# Designing a minibinder against archease

A phenylalanine stands out from a helix of archaeal archease, surrounded by acidic and basic side chains. That helix and the strands beside it form the site for a 74-residue helical minibinder. All structures here are models, and every statement about binding comes from calculation rather than experiment.

Target sequence: MYRYIDELTSADVAFEAIGKTREEMFSEAGIALLGVMVRDPKKIEPKKKTRIRKKAESVEKLLFDFLDELVFLKDAKQMFYSKFEVNIKEKKEKEKTVLELDAFAYGEKIDPKKHDIVIDAKAVTMHHFKVEKTDKGWRCQVVIDV

Starting binder: MPRPLTEEEARIIRDAFVRYARKNPDGDESAGFSAFREYLISRPDGAAAFERFRALSPDEREELRREGEEEARR

Structure prediction before any mutation:
Amino acid sequence: MYRYIDELTSADVAFEAIGKTREEMFSEAGIALLGVMVRDPKKIEPKKKTRIRKKAESVEKLLFDFLDELVFLKDAKQMFYSKFEVNIKEKKEKEKTVLELDAFAYGEKIDPKKHDIVIDAKAVTMHHFKVEKTDKGWRCQVVIDV
Amino acid sequence: MPRPLTEEEARIIRDAFVRYARKNPDGDESAGFSAFREYLISRPDGAAAFERFRALSPDEREELRREGEEEARR
Repeated sequence: MYRYIDELTSADVAFEAIGKTREEMFSEAGIALLGVMVRDPKKIEPKKKTRIRKKAESVEKLLFDFLDELVFLKDAKQMFYSKFEVNIKEKKEKEKTVLELDAFAYGEKIDPKKHDIVIDAKAVTMHHFKVEKTDKGWRCQVVIDV
Repeated sequence: MPRPLTEEEARIIRDAFVRYARKNPDGDESAGFSAFREYLISRPDGAAAFERFRALSPDEREELRREGEEEARR
């Protein structure tokens, strides 16, 4: 589940995403990011598969890097992604926990006549960015520079 | 109409895509993205070049990407 947060910032778009697992929360965050830019995320057909792999030492950094790559792919390859299959594994390396994300993102080439684009997402910001473990799963808060 | 990229800005972006393409042989975008970003950060004018790239039309952005991919195969 995700929702947009109107009162968190005055100049940018903020959203909250939740899931019972980290993977579910990441998937909801990816869909929320798309919904920043388009009026109806369901109009982006999950036709083309793109594999994304990341490593990080925290769930927070991993999520930031994941969303940041989605913004890059929008700019560099003109792709919107509307469905995600996310897998996250923990590995201990020399007393450090390393998280490894292996995901498939599904979407299609941006088509302004089909995709009702309302605003551009310029960047994921560190301002008010956070990830929390909750009693019911995982929650993130994200601010997008538009 | 936005200002076109200078020759140097265009070369920086193409070179970033060369590095991208050389790291993404099987559709693993993350290795390519890391190489692209690391190259831009290493350049004093890389961030500015990328912002100018973002302002280009989709066709112009695609052409620069394809030029980098083509050069990566040489």

In the starting model, binder Y20, F33 and F36 gather around the phenylalanine, target F72, while binder F17 and F53 rest on target A76. Salt bridges surround this nonpolar center. Each variant is made from the running best and compared with it, and all changes are in the binder.

## 1. F17D + G27M + E29S + R61N

This variant is predicted to bind far more weakly than the start, which remains the running best. Aspartate puts a charge where F17 covers target A76, serine gives up E29's salt bridge to target K77, and asparagine cannot reproduce R61's salt bridge to target D75. Loop residue G27 has no steady contact to lose. The model cannot place the variant reliably, and the loss cannot be traced to one change.

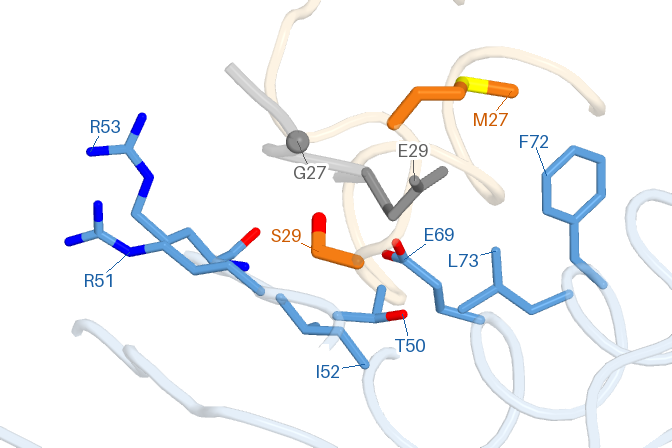
E29S and G27M overlaid on the earlier pose near target R53, E69 and L73, with old side chains gray, new ones orange and target residues blue. Dashes in these pictures mark polar contacts in a single prediction; a bond that most other predictions lack is treated as absent in the text.

## 2. F50Y

Predicted affinity increases, making this the running best. F50, in the binder's third helix, only grazes target F72, and tyrosine keeps that touch while also reaching target D75. A ring with a polar tip plausibly suits this border between aromatic and acidic surface, although no hydrogen bond is seen.

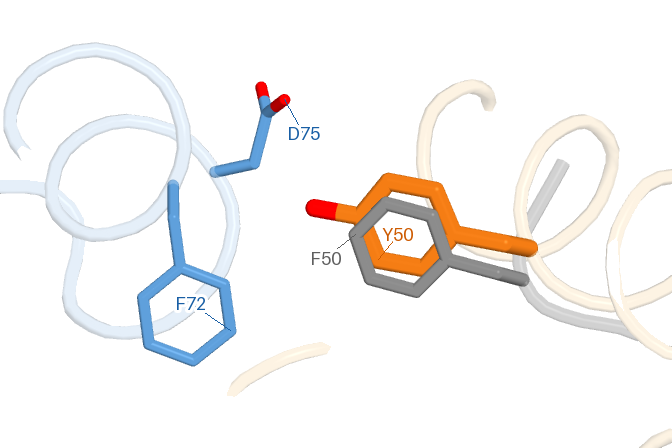
F50Y with target F72 and D75.

## 3. F17K + E29Y + R54N + E62Y

Predicted affinity decreases sharply, so the changes are dropped. Lysine replaces the ring on target A76, and the other changes remove charges that pair with the target: E29 with K77, R54 with D75 and D120, and E62 with K109. With no dependable pose, their separate costs are unknown.

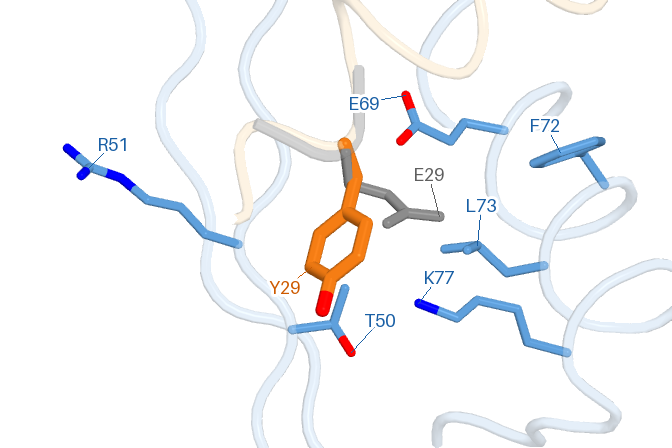
E29Y superimposed on the earlier pose near target T50, L73 and K77.

## 4. F33A + Y50F + E51A + R65W

The result is predicted to bind much more weakly and is set aside, with no convincing complex. Binder F33 lies across target D68, E69 and F72, a span alanine cannot cover. Y50F undoes the earlier gain, E51A removes a faint contact with target K122, and R65W replaces an arginine that hydrogen-bonds to the backbone of target A76. Losing the F33 ring is a plausible cause, but it is not isolated.

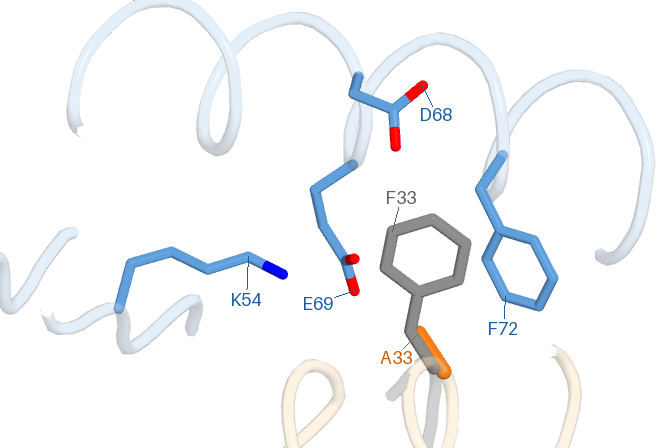
F33A with target K54, D68, E69 and F72.

## 5. E29M

A large decrease in predicted affinity follows, and the glutamate stays. In the binder's second helix, E29 packs against target T50 and L73 while pairing with target K77. Methionine has similar reach and could supply the packing, but it has no charge. Since this change alone leaves the binding mode uncertain, the salt bridge probably matters a great deal.

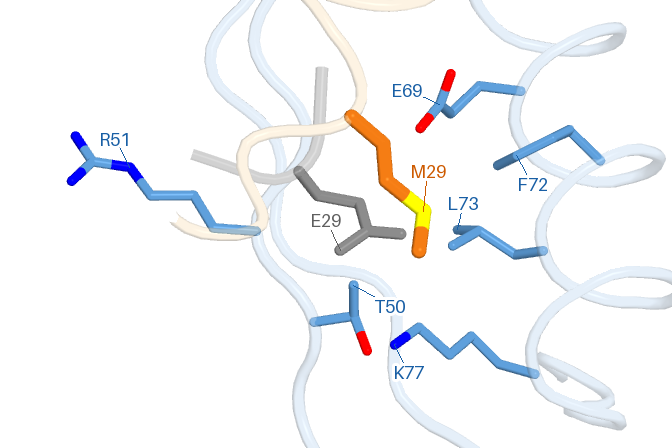
E29M with target T50, L73 and K77.

## 6. E29L + Y50L + F53Y + R54K

Binding is predicted to be far weaker, and nothing is kept. Leucine at 29 cannot pair with target K77, and leucine at 50 removes the ring beside target F72. The other changes are milder, adding a hydroxyl to the ring on target A76 and shortening the basic side chain near target D75 and D120. No clear pose emerges, and the lost glutamate may be explanation enough.

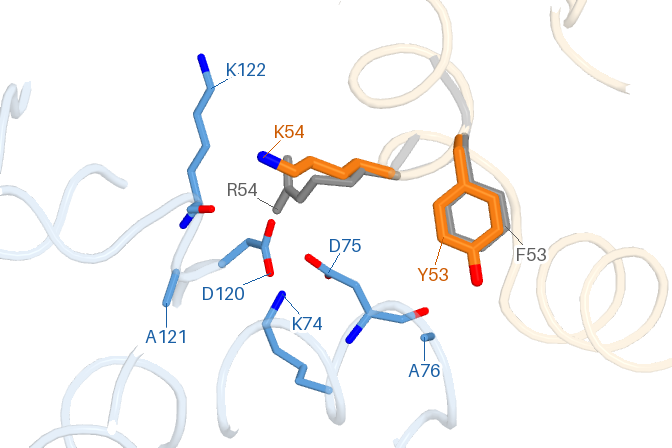
R54K and F53Y laid onto the earlier pose near target D75, A76, D120 and K122.

## 7. D28F + E29N + E51P + F53E

Predicted affinity decreases steeply and the running best stands. Binder D28 and E29 give up their salt bridges to target R53 and K77, respectively. Proline may distort the binder's third helix, and glutamate replaces a ring on target A76, next to the acidic D75. Any of these could account for the failure to settle on the target.

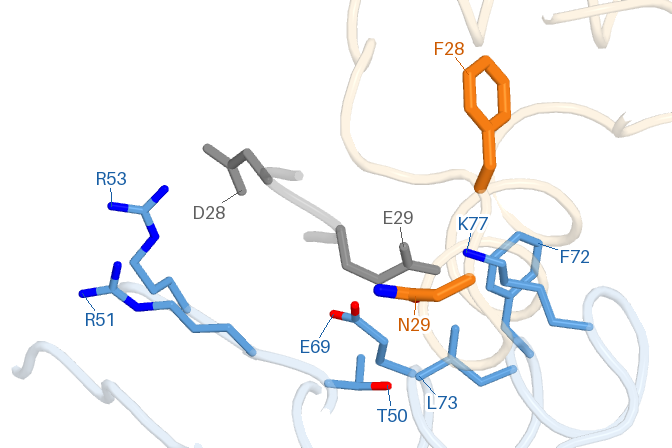
E29N and D28F overlaid on the earlier pose near target R53, L73 and K77.

## 8. E51D + F53Y + R61K + E62D

This variant is predicted to bind more tightly and becomes the running best. In the binder's fourth helix, R61 hydrogen-bonds to the backbone of target D75, whereas K61 packs against D75 and forms a salt bridge with it, despite the like charge of target K74 nearby. D62 gives up the salt bridge to target K109 and just brushes target A76. D51 loses its faint touch on target K122, and Y53 sits lightly against target D75 and A76.

Elsewhere, binder F17 gains packing on target F72, and binder R54 stops packing on target D75. Every change preserves charge or aromatic character, so the gain may reflect a finer fit, though no single change can take the credit.

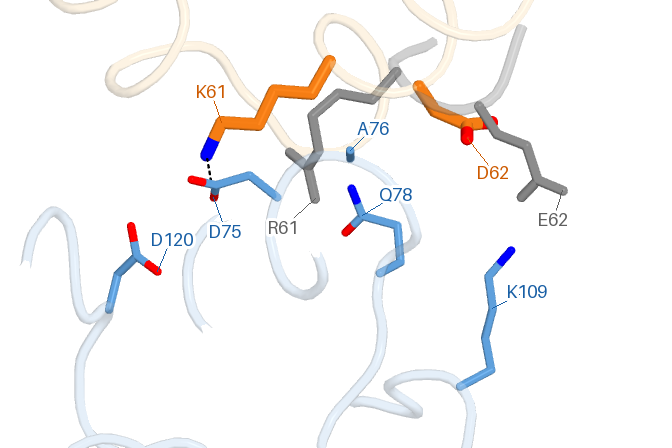
R61K and E62D with target D75, A76, Q78 and K109.

## 9. E29R + Y53F + R54K + R65I

Much weaker binding is predicted, and the variant is discarded. Arginine at 29 would face target K77 with a like charge, a likely reason that no stable placement is found. The binder also loses the Y53 hydroxyl, alters the side chain lying on target K122, and gives up the arginine that bonds to the backbone of target A76.

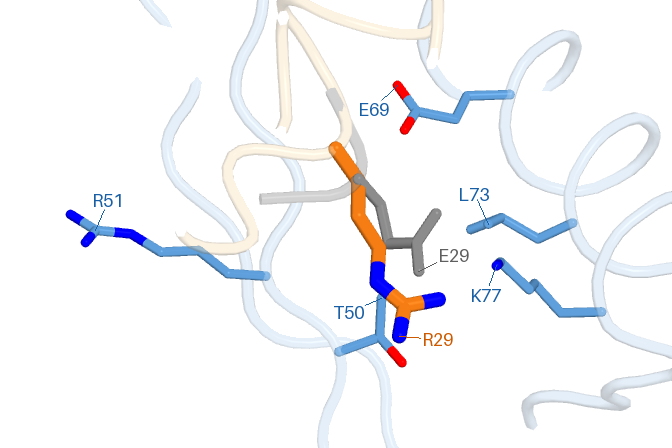
E29R with target T50, L73 and K77.

## 10. F17Y + D28M + E29D + F33G

Predicted affinity decreases greatly, leaving the running best in place. Aspartate at 29 keeps the charge but may be too short to reach target K77. It is not tested alone, however: methionine removes the salt bridge to target R53, glycine strips a ring from target F72, and tyrosine adds a hydroxyl near target F72 and A76. The pose is unresolved.

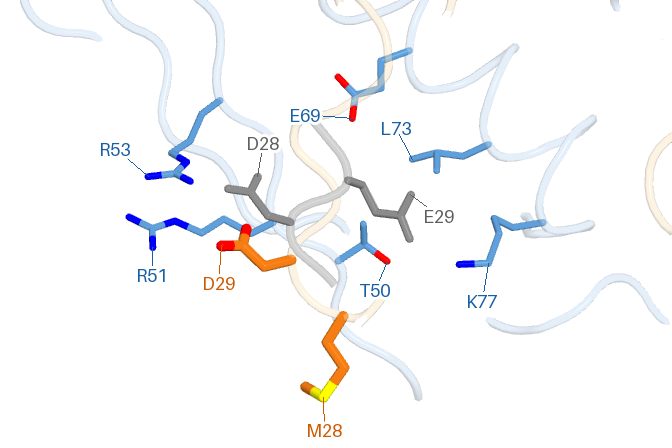
E29D and D28M superimposed on the earlier pose near target R53, L73 and K77.

## 11. F17M + S30V + R54K + K61M

These changes are predicted to weaken binding severely and are not retained. Binder S30 links two parts of the site, hydrogen-bonding to target E69 and to the backbone of target R53, and valine has no hydroxyl for that job. The methionines remove a ring from target F72 and the charge paired with target D75, while R54K alters the contact with target K122. The model offers no trustworthy arrangement to separate these effects.

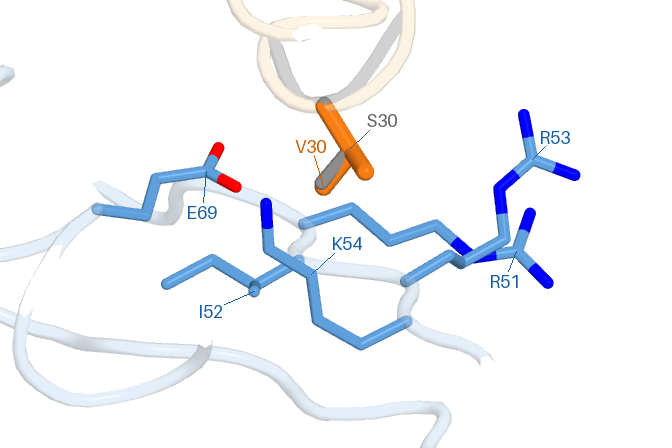
S30V laid onto the earlier pose near target R53 and E69.

## 12. Y53A

With alanine here the binder is predicted to bind far more weakly, so tyrosine stays. Y53 touches target D75 and A76 only lightly, which does not explain why the whole pose becomes doubtful. The ring may brace the binder's own helices, a job that either phenylalanine or tyrosine could do.

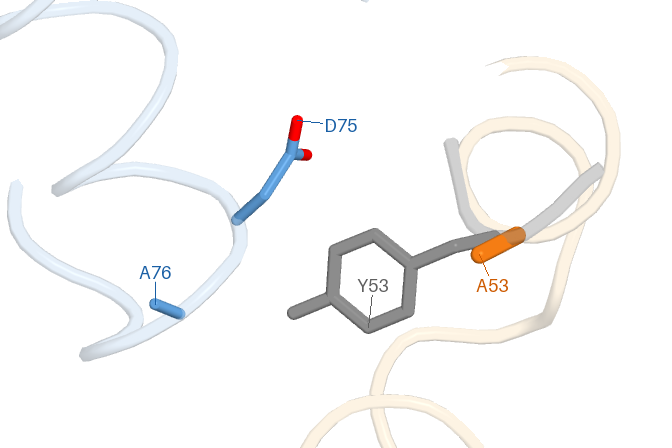
Y53A overlaid on the earlier pose beside target D75 and A76.

## 13. S30N + F33W + Y53L + R54H

Predicted affinity decreases by a wide margin, and the running best holds. Asparagine and tryptophan are bulkier than the residues they replace and may crowd target E69, R53 and F72. Leucine removes the ring at binder position 53, and histidine shortens the side chain on target K122. Without a credible pose, crowding remains a guess.

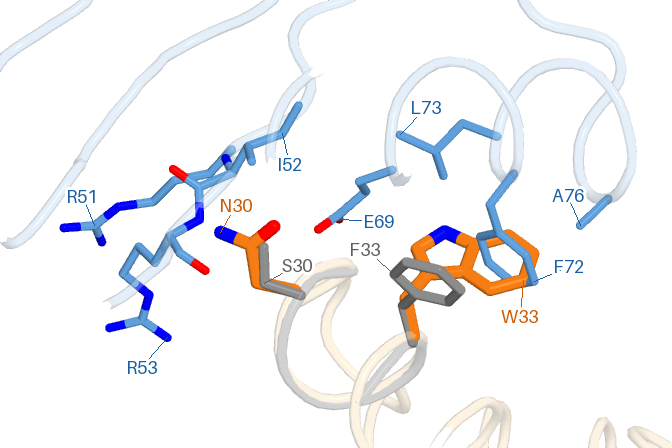
S30N and F33W superimposed on the earlier pose near target R53, E69 and F72.

## 14. E29R + S30A + F33R + E71L

The variant is predicted to bind much more weakly and is not carried forward. Binder E71 has no steady target contact, but the other changes reverse the charge facing target K77, delete the hydroxyl between target R53 and E69, and put a charge against target F72. Disrupting so much of the second helix's contact surface probably explains the uncertain placement.

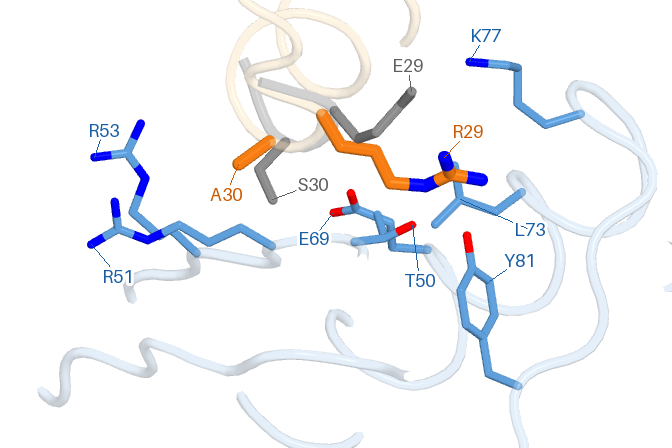
E29R and S30A laid onto the earlier pose near target R53, E69 and K77.

## 15. D28L + E29M + S30Q + D62P

Again predicted affinity decreases heavily, and the changes are abandoned. The salt bridges to target R53 and K77 lose their acidic partners, glutamine may be too long for the serine's place by target E69, and proline enters the binder's fourth helix. No reliable complex results, consistent with the effect of E29M alone.

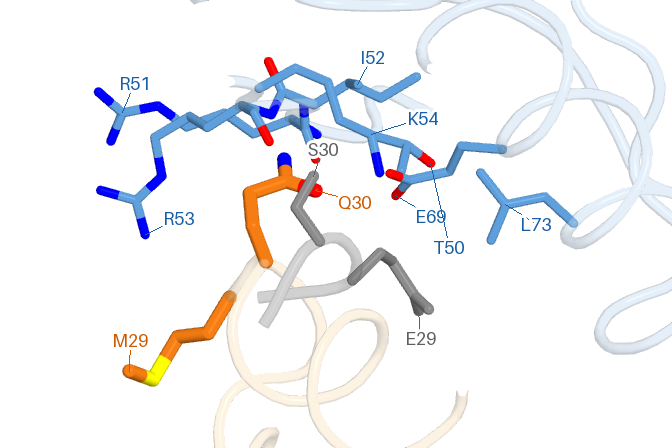
S30Q and E29M overlaid on the earlier pose near target R53, E69 and L73.

## 16. F36Y

Far weaker binding is predicted, so phenylalanine stays. Binder F36 packs on target F72, and with one added hydroxyl the model no longer finds a well-defined pose. That group may be crowded or buried without a partner, unlike the hydroxyl of binder Y50 near target D75.

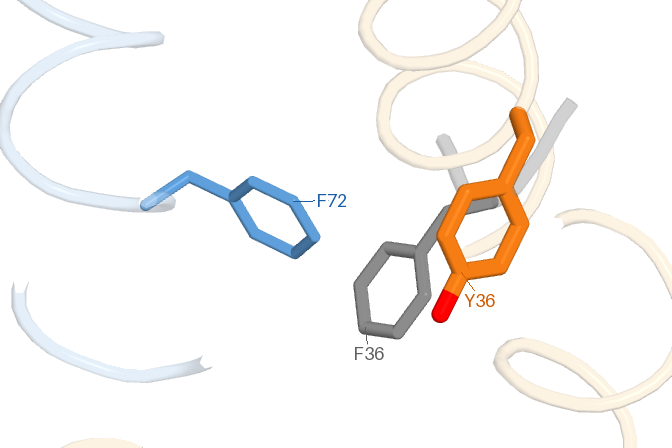
F36Y superimposed on the earlier pose beside target F72.

## The resulting design

The overall best is variant 8, carrying F50Y + E51D + F53Y + R61K + E62D. It has a confidently modelled interface and is predicted to bind far more tightly than the start.

Final binder: MPRPLTEEEARIIRDAFVRYARKNPDGDESAGFSAFREYLISRPDGAAAYDRYRALSPDEKDELRREGEEEARR

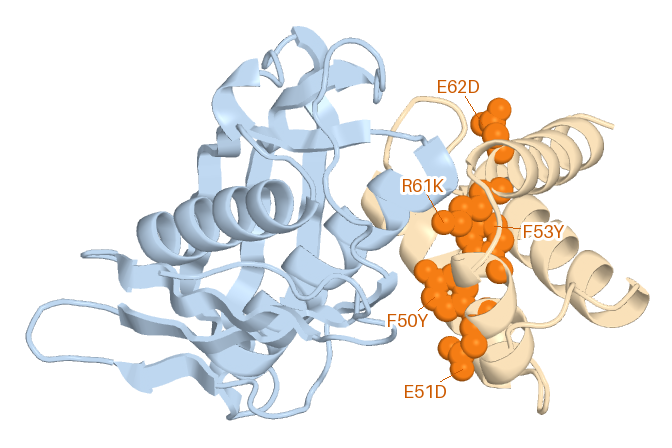
The whole final complex, with the target pale blue, the binder pale orange and side chains that differ from the start as orange spheres.

## What this target wants

The predictions favor an aromatic cluster around target F72, supplied by binder F17, Y20, F33 and F36. Phenylalanine is preferred to tyrosine at 36, while tyrosine is preferred at 50, on the edge near target D75. Position 53 appears to need a ring despite its light contact.

Around this center, the models favor matched polar side chains. Binder E29, paired with target K77 and packed on target T50 and L73, has the clearest support. The best model also has binder D28 paired with target R53, S30 bridging target R53 and E69, R37 paired with target D68, K61 paired with target D75, and R65 bonded to the backbone of target A76. These are worth preserving, although none is tested alone.

The predictions argue against removing the charge at binder position 29, cutting 53 down to alanine or adding a hydroxyl at 36. They favor modest changes at the rim that keep each side chain's character and leave the second helix's contacts intact.